Client: A phenylalanine sits amid a largely hydrophobic helical stretch of my target, large ribosomal subunit protein uL10 from Francisella tularensis subsp. holarctica. How does the binder meet it?

The target: MALRIEDKKAIVAEVAEQVSSALSAAVADYRGLTVNQMTSLRKQARESGVYLRVVRNNLARLAIKGTEFECLADALKGPLVLALSKDEPGAAAKLFKNFQKDHNAFEVKNLAMSGELFGPEKLDDFAKLPTREEALATLLNIMQAPVTKFVRTLNEIPSQAVRVFAAVGDSK

The starting binder: SHREERELKREIKRQLRREKRRLTKGMLKKGLKLIRRNGLSKKEMREFLRIHRKIKRAMERMIERAV

Here is the predicted structure of the unmutated complex.
């Protein structure tokens, strides 16, 4: 069935919107999956907050152009399903890792994050990424620790300076 | 003397500013690395950079108040 140009534009626009807000991306070869297995993957994607879509590679290339996921363009060969992590940075990788474990025909091809393309050997690393909440908590600790240390330093040195200044002033 | 007192203050401020720069540079490097490696958003990157600038200014104010 041939797509009208309006339908192609709508698909590109939808995928581009999802890509622009995505935290990470993964692509996999889904050949050999039954309809029931694909339905299961779609259900698991919805439950995990993962945008999942089978998209023609030419349309996908248009959708990722100019984004941090443009690096995926070289990986878009053959029939692929695209997964985008929306809320948790490791969600797409966890979904694909778990699904690949149960279905050997499902083959992860590439992952992407922060403008960098990764091979399938990084699937485990992506799946182990901390939750968004855990990452933000670590970021807060990174900001808090130097402030606390600096305040301790200030309390020690200025107290000595104040005593010296007070002694000089009293010597009149 | 008052001259010796003023020179001591100046040296203390110089050392504190050196420490401030060291700590805030470390904070920036670690924060950017974490944001990139954990796929945090551009919004979170901008907010982190804003907070980093506020912390630098606050530390400078603390130095001037304490010394």
């Amino acid at each position: 069935m041939a797509l009208r140009i309006e339908d192609k534009k709508a698909i590109v626009a939808e995928v581009a919107e999802q890509v622009s807000s995505a935290l990470s991306a993964a692509v996999a070869d889904y050949r050999g999956l039954t309809v029931n297995q694909m339905t299961s993957l779609r259900k698991q994607a919805r439950e995990s907050g993962v945008y999942l879509r089978v998209v023609r590679n030419n349309l996908a290339r248009l959708a990722i152009k100019g984004t941090e996921f443009e690096c995926l363009a070289d990986a878009l060969k053959g029939p692929l399903v695209l997964a985008l992590s929306k809320d948790e940075p490791g969600a797409a990788a966890k979904l694909f890792k778990n699904f690949q474990k149960d279905h050997n025909a499902f083959e992860v091809k590439n992952l992407a994050m922060s403008g960098e393309l990764f091979g399938p050997e990084k699937l485990d690393d992506f799946a182990k990424l901390p939750t968004r909440e855990e990452a933000l908590a670590t970021l807060l600790n990174i900001m808090q620790a130097p402030v606390t240390k600096f305040v301790r330093t200030l309390n020690e040195i200025p107290s000595q300076a104040v005593r010296v200044f007070a002694a000089v002033g009293d010597s009149k | 003397s008052h001259r010796e007192e003023r020179e001591l203050k100046r040296e203390i401020k110089r050392q504190l500013r050196r420490e401030k720069r060291r700590l805030t540079k470390g904070m920036l490097k670690k924060g950017l690395k974490l944001i990139r490696r954990n796929g945090l958003s551009k919004k979170e990157m901008r907010e982190f950079l804003r907070i980093h600038r506020k912390i630098k200014r606050a530390m400078e104010r603390m130095i001037e108040r304490a010394v």

Consultant: Every structure and outcome here is computed by a predictive model, not measured. Both binder helices lie against that phenylalanine, target F150, and follow the surface past target M143 and L139. Near their connecting loop, binder E44 forms a salt bridge with target R132.

Client: With the start as the running best, what does S1G+L34V+I51R do?

Consultant: Predicted binding holds level, so the start stays. In the first helix, the smaller V34 still reaches target T138, L139 and I142. In the second, R51 meets target M143 as isoleucine did, plausibly through its hydrocarbon stem. Position 1 has no lasting contact either way.

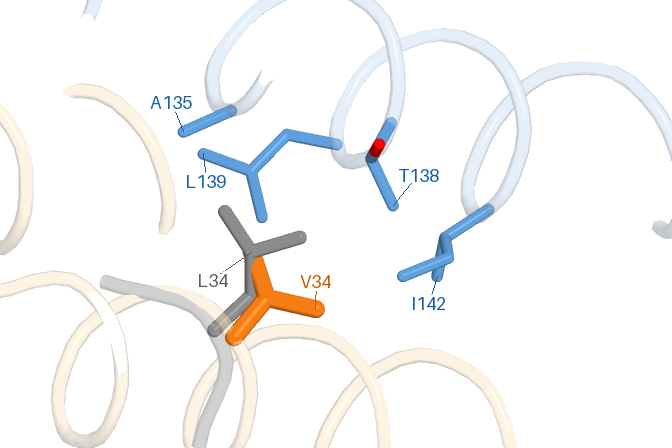
L34V beside target A135, T138, L139 and I142, with the old side chain gray, the new orange and target residues blue. Dashes in these pictures mark polar contacts in a single prediction; some don't hold up in repeat predictions, and the text doesn't count them.

Client: And L34H alone?

Consultant: It is probably a poorer predicted binder and is dropped. The binder shifts, and H34 only grazes target Q160, away from leucine's former partners. A polar ring may be harder to bury in that patch.

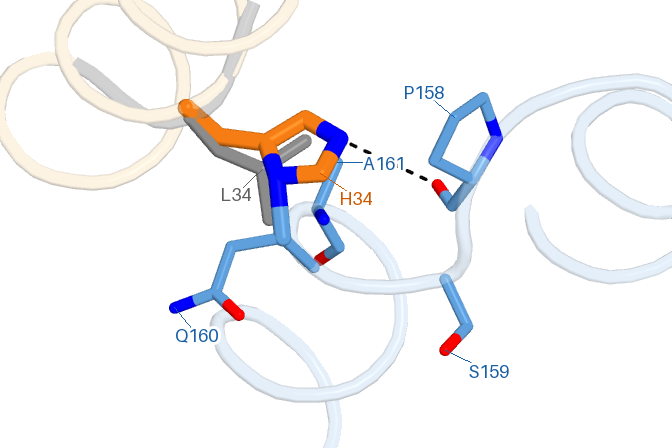
L34H with target P158, S159, Q160 and A161, the old binder overlaid on the new pose.

Client: What about K20M+G39L+I51R?

Consultant: The prediction is essentially unchanged, and nothing carries forward. Where glycine only brushed the target, loop residue L39 rests against target M113 and F126 and makes a backbone hydrogen bond to S114. Binder R36 loses its own bond to that serine, perhaps cancelling any benefit. M20 and R51 retain target F150 and M143, respectively.

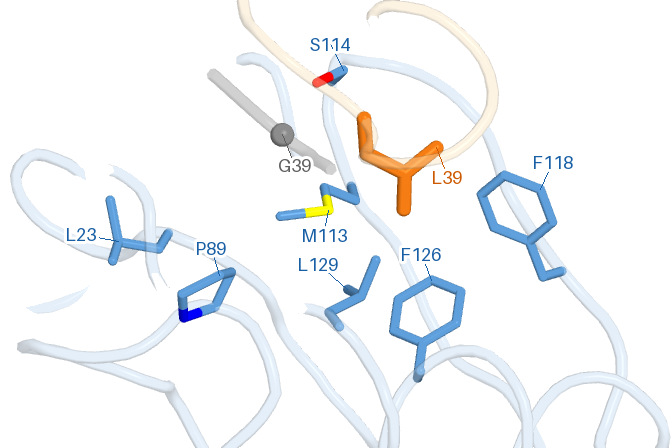
G39L among target L23, P89, M113, S114, F118, F126 and L129.

Client: How does L34V+G39M+M62L fare?

Consultant: It roughly ties in the prediction, leaving the start in place. M39 reaches target M113, F118 and F126 and takes over the bond to S114, while V34 keeps leucine's partners. However, L62 holds only target L154, where methionine also covered F150 and V151. Packing gained at the loop may be offset along the second helix.

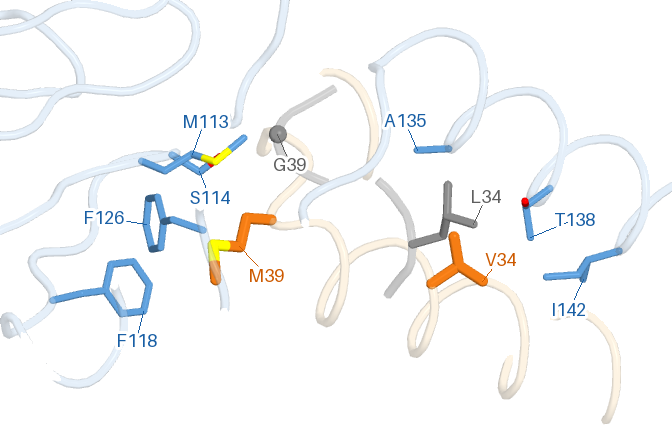
L34V and G39M with target M113, S114, F118, F126, A135, T138 and I142.

Client: What happens with R37Q?

Consultant: Predicted affinity hardly moves, and the swap is left behind. Both side chains merely skim target M113 and L129, so this charge late in the first helix seems dispensable.

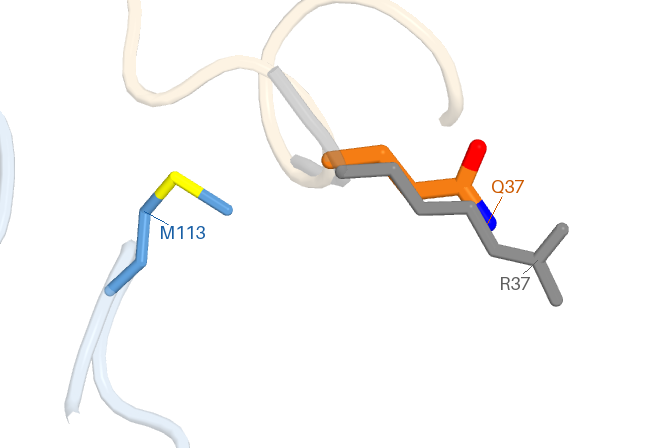
R37Q near target M113.

Client: And L34V+N38S+E44D?

Consultant: This variant is a predicted draw, so the start remains. V34 loses target L139, and the short S38 gives up asparagine's close fit against target P130 and A135. D44 keeps the salt bridge but leaves target L136, which binder L40 picks up. New contacts from binder L8 and L16 may also compensate.

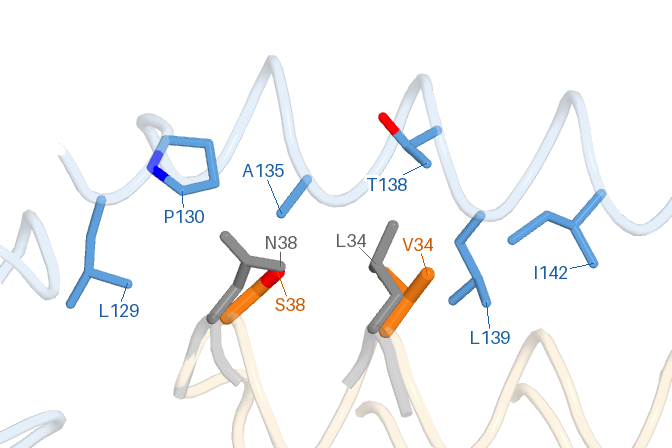
L34V and N38S with target L129, P130, A135, T138, L139 and I142.

Client: What comes of K30D+M59D?

Consultant: A large predicted loss, and both are discarded. Binder K30 lay against target I142, and M59 against target V147 and F150; now the binder cannot be reliably placed. Short, charged aspartates likely suit those greasy surfaces poorly, though neither swap can be blamed separately.

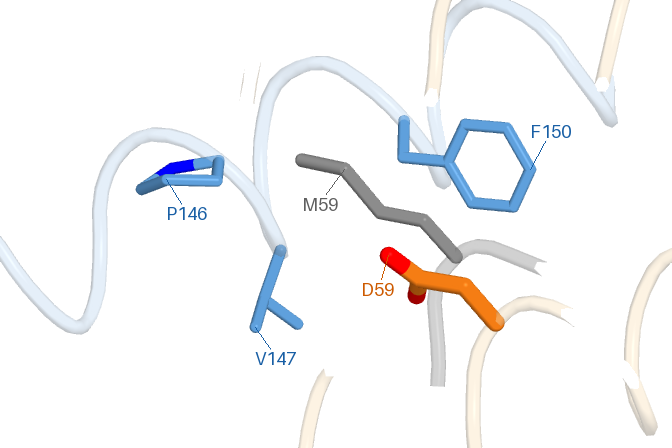
M59D with target P146, V147 and F150.

Client: How about E44D+I51R?

Consultant: It comes out ahead in the prediction and becomes the running best. D44 keeps the bridge to target R132 while releasing L136. R51 stays on target M143, which binder I55 now joins. These small changes do not clearly explain the gain, and both swaps have appeared in level variants, so neither earns individual credit.

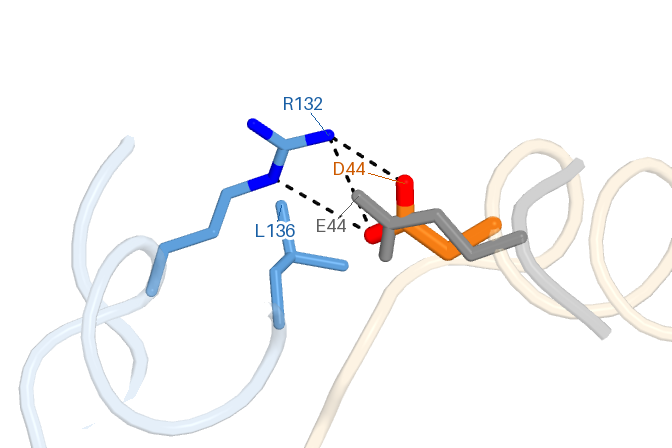
E44D beside target R132 and L136.

Client: On that background, what does L34H+K43E do?

Consultant: Predicted affinity falls sharply, so the pair is dropped. L34 nestled among target A135, T138, L139 and I142, whereas the variant has no dependable docked arrangement. Binder K43 had no stable contact, which casts suspicion on histidine without isolating it.

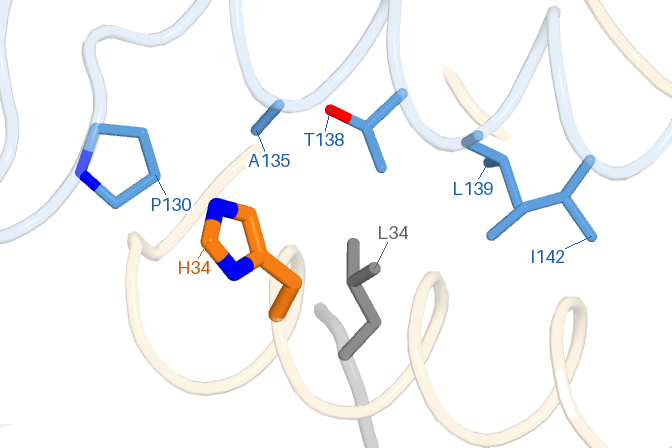
L34H with target P130, A135, T138, L139 and I142.

Client: And G31F+R36L+L40Y?

Consultant: It finishes far behind in the prediction and is set aside. The binder docks differently. F31 covers target A135, T138 and L139, where glycine made little contact. L36 trades arginine's polar links to target S114 and E116 for a patch around F126, and Y40 leaves target R132 and A135 for residues including P130 and V164. Added bulk may disrupt the original fit despite all the new packing.

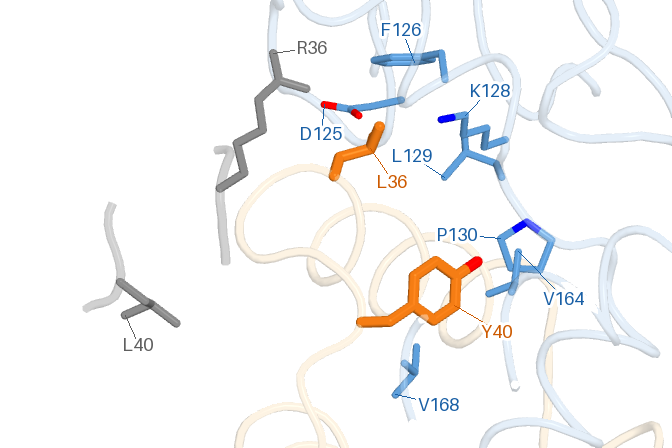
R36L and L40Y with target D125, F126, K128, L129, P130, V164 and V168, the old binder overlaid on the new pose.

Client: What about L34H alone on this running best?

Consultant: It is predicted to weaken binding greatly and is not kept. Leucine's hydrophobic seat gives way to an uncertain placement of the whole binder. In this background, histidine suffices for the loss without K43E.

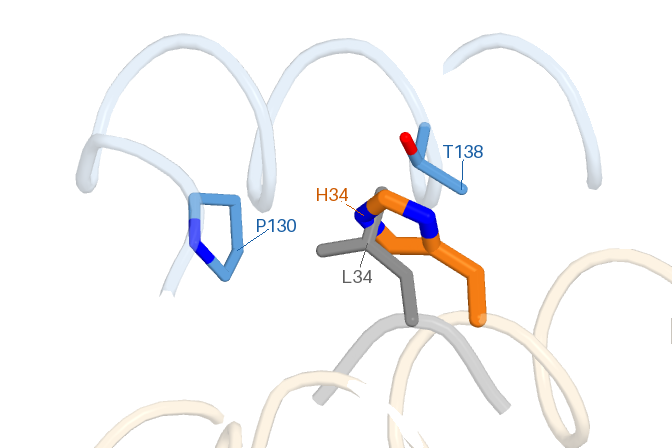
L34H with target P130 and T138, the old binder overlaid on the new pose.

Client: What does M45K do?

Consultant: It is predicted to strengthen binding and joins the running best. Neither residue at this second-helix position steadily touches the target, although neighboring D44 gains contact with target L136. The effect looks indirect; lysine may suit an exposed position better.

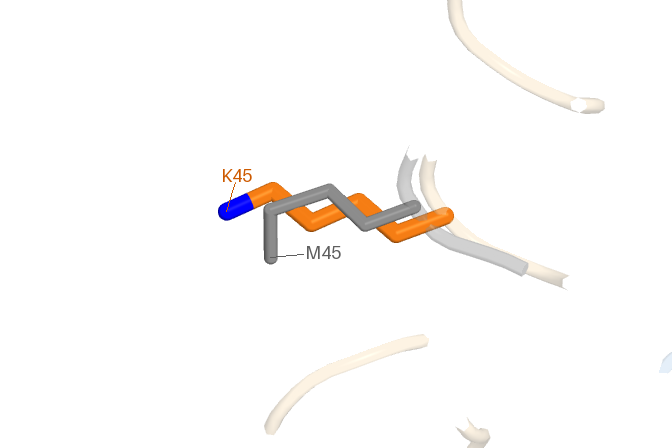
M45K, with no target residue near enough to draw.

Client: And E5K+F48Y?

Consultant: There is no appreciable predicted change, so neither is adopted. K5 loosens glutamate's contact with target F165. Y48 covers target L139 and M143 as phenylalanine did, suggesting room for the hydroxyl.

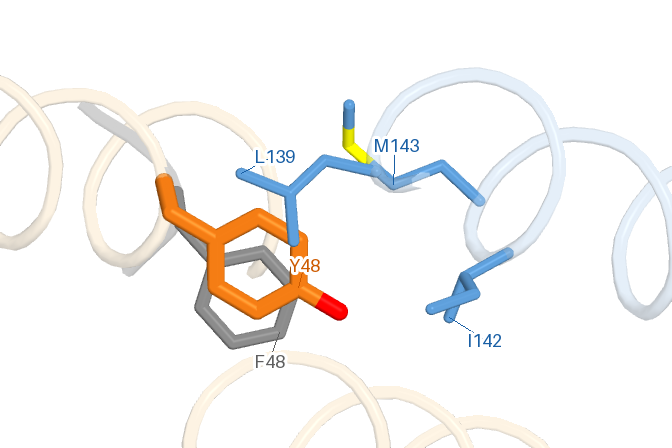
F48Y beside target L139, I142 and M143.

Client: How does L34V+D44Q compare?

Consultant: It is a much poorer predicted binder and goes no further. V34 retains leucine's partners, but neutral Q44, though still against target L136, loses the salt bridge to R132. Since valine appeared in level variants, the missing charge is the likelier cause.

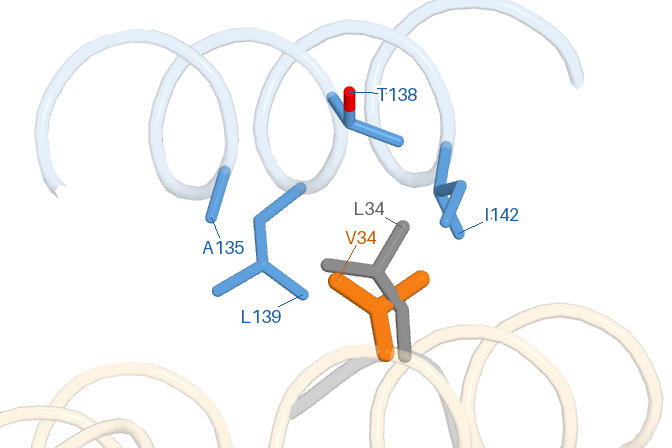
L34V with target A135, T138, L139 and I142.

Client: What about M27V?

Consultant: Predicted binding is much the same, and methionine stays. Valine still reaches target M143 and P146 from the first helix. Binder L34 loses target L139 and I142, with no evident cost.

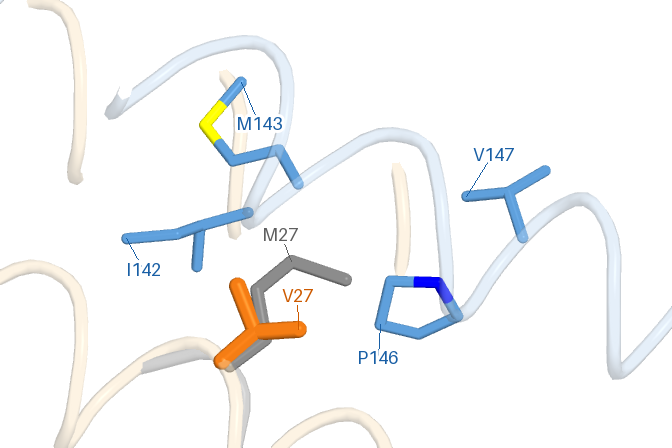
M27V near target I142, M143, P146 and V147.

Client: And F48M?

Consultant: It draws level in the prediction, leaving the running best unchanged. Methionine takes over the ring's contacts with target L139 and M143, so hydrophobic bulk seems to matter more here than aromaticity.

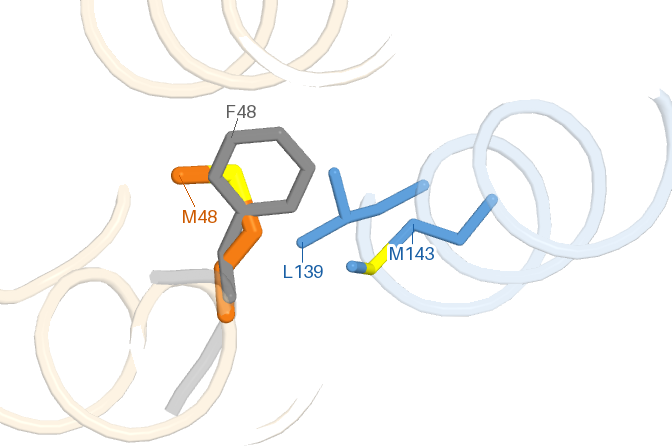
F48M beside target L139 and M143.

Client: What does D44Q do by itself?

Consultant: Predicted affinity falls steeply, so aspartate stays. Glutamine still touches target L136 but offers R132 a hydrogen bond in place of a salt bridge, and binder L40 slips off target R132 and A135. The charge pair may anchor this end of the binder.

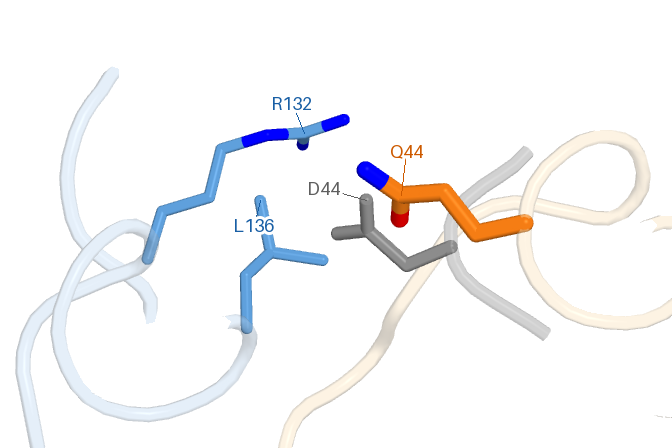
D44Q beside target R132 and L136.

Client: How about Q15E+L34H+K43E?

Consultant: It is a predicted gain and becomes the running best. H34 keeps leucine's contacts with target T138, L139 and I142, adds A135 and hydrogen-bonds to that alanine's backbone, which may satisfy the polar ring. Positions 15 and 43 have no lasting target contact before or after. Only Q15E and M45K separate this from the earlier L34H+K43E variant, and the contacts do not explain why histidine now fits.

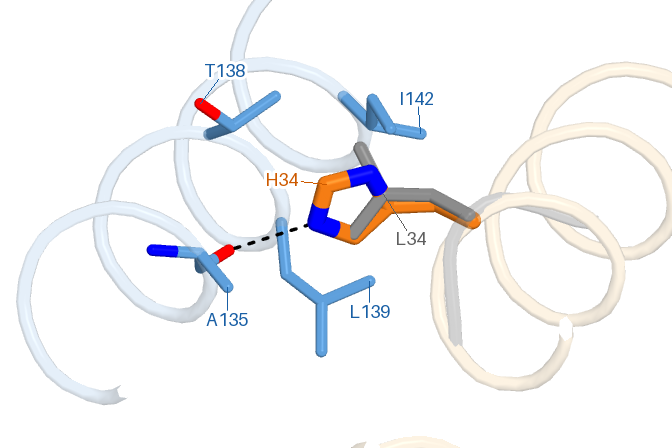
L34H with target A135, T138, L139 and I142.

Client: And K20F+N38W+D44I?

Consultant: That brings a large predicted loss and is not retained. F20 stays on target F150, and W38 extends from target P130 to A135 and T138, while binder H34 loses its hold on A135. I44 touches target R132 but cannot form the salt bridge. The missing charge echoes D44Q, though tryptophan may also crowd the histidine.

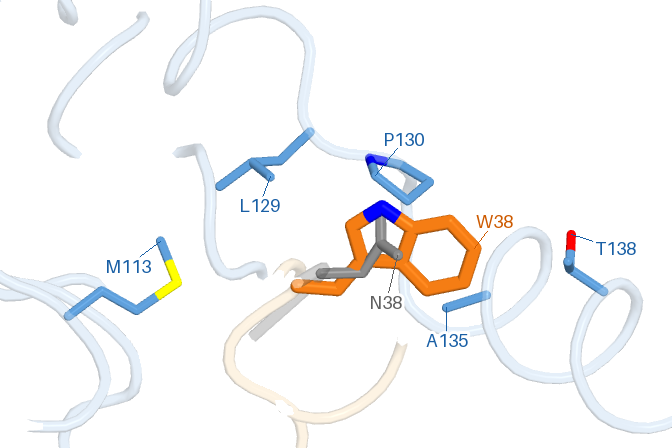
N38W among target M113, L129, P130, A135 and T138.

Client: Which design is best overall?

Consultant: The one carrying Q15E+L34H+K43E+E44D+M45K+I51R, a far better predicted binder than the start, with a confidently modelled interface.

Its sequence: SHREERELKREIKRELRREKRRLTKGMLKKGLKHIRRNGLSKEDKREFLRRHRKIKRAMERMIERAV

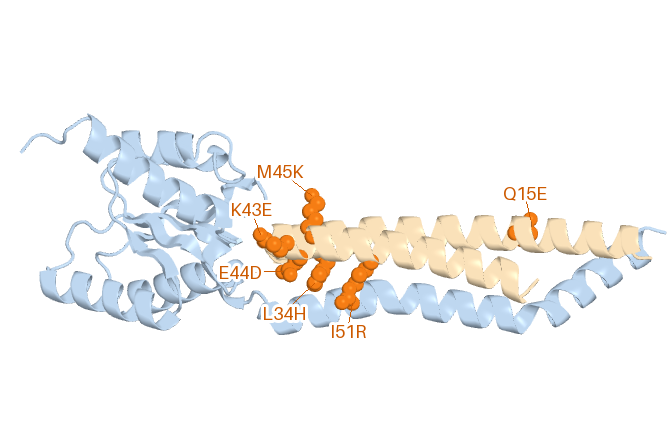
The final complex, with the target pale blue, the binder pale orange and side chains differing from the start as orange spheres.

Client: What does this target want from a binder?

Consultant: The predictions favor a long hydrophobic face with an acidic anchor. Binder L23, M59, M62 and I63 surround target F150, while binder M27, I35, F48 and I55 cover the stretch from target L139 to V147. Position 27 accepts valine, 48 methionine or tyrosine, and 51 arginine. Binder position 44 needs aspartate or glutamate facing target R132, and lysine is favored over methionine at 45. At 34, leucine and valine are tolerated, while histidine fits only in the final background, where it bonds to the target backbone.

They argue against removing the charge at 44, putting aspartates at 30 and 59 together, or combining bulky rings at 31 and 40 with the loss of binder R36. Extra packing from loop position 39 brings no predicted gain in the combinations tried.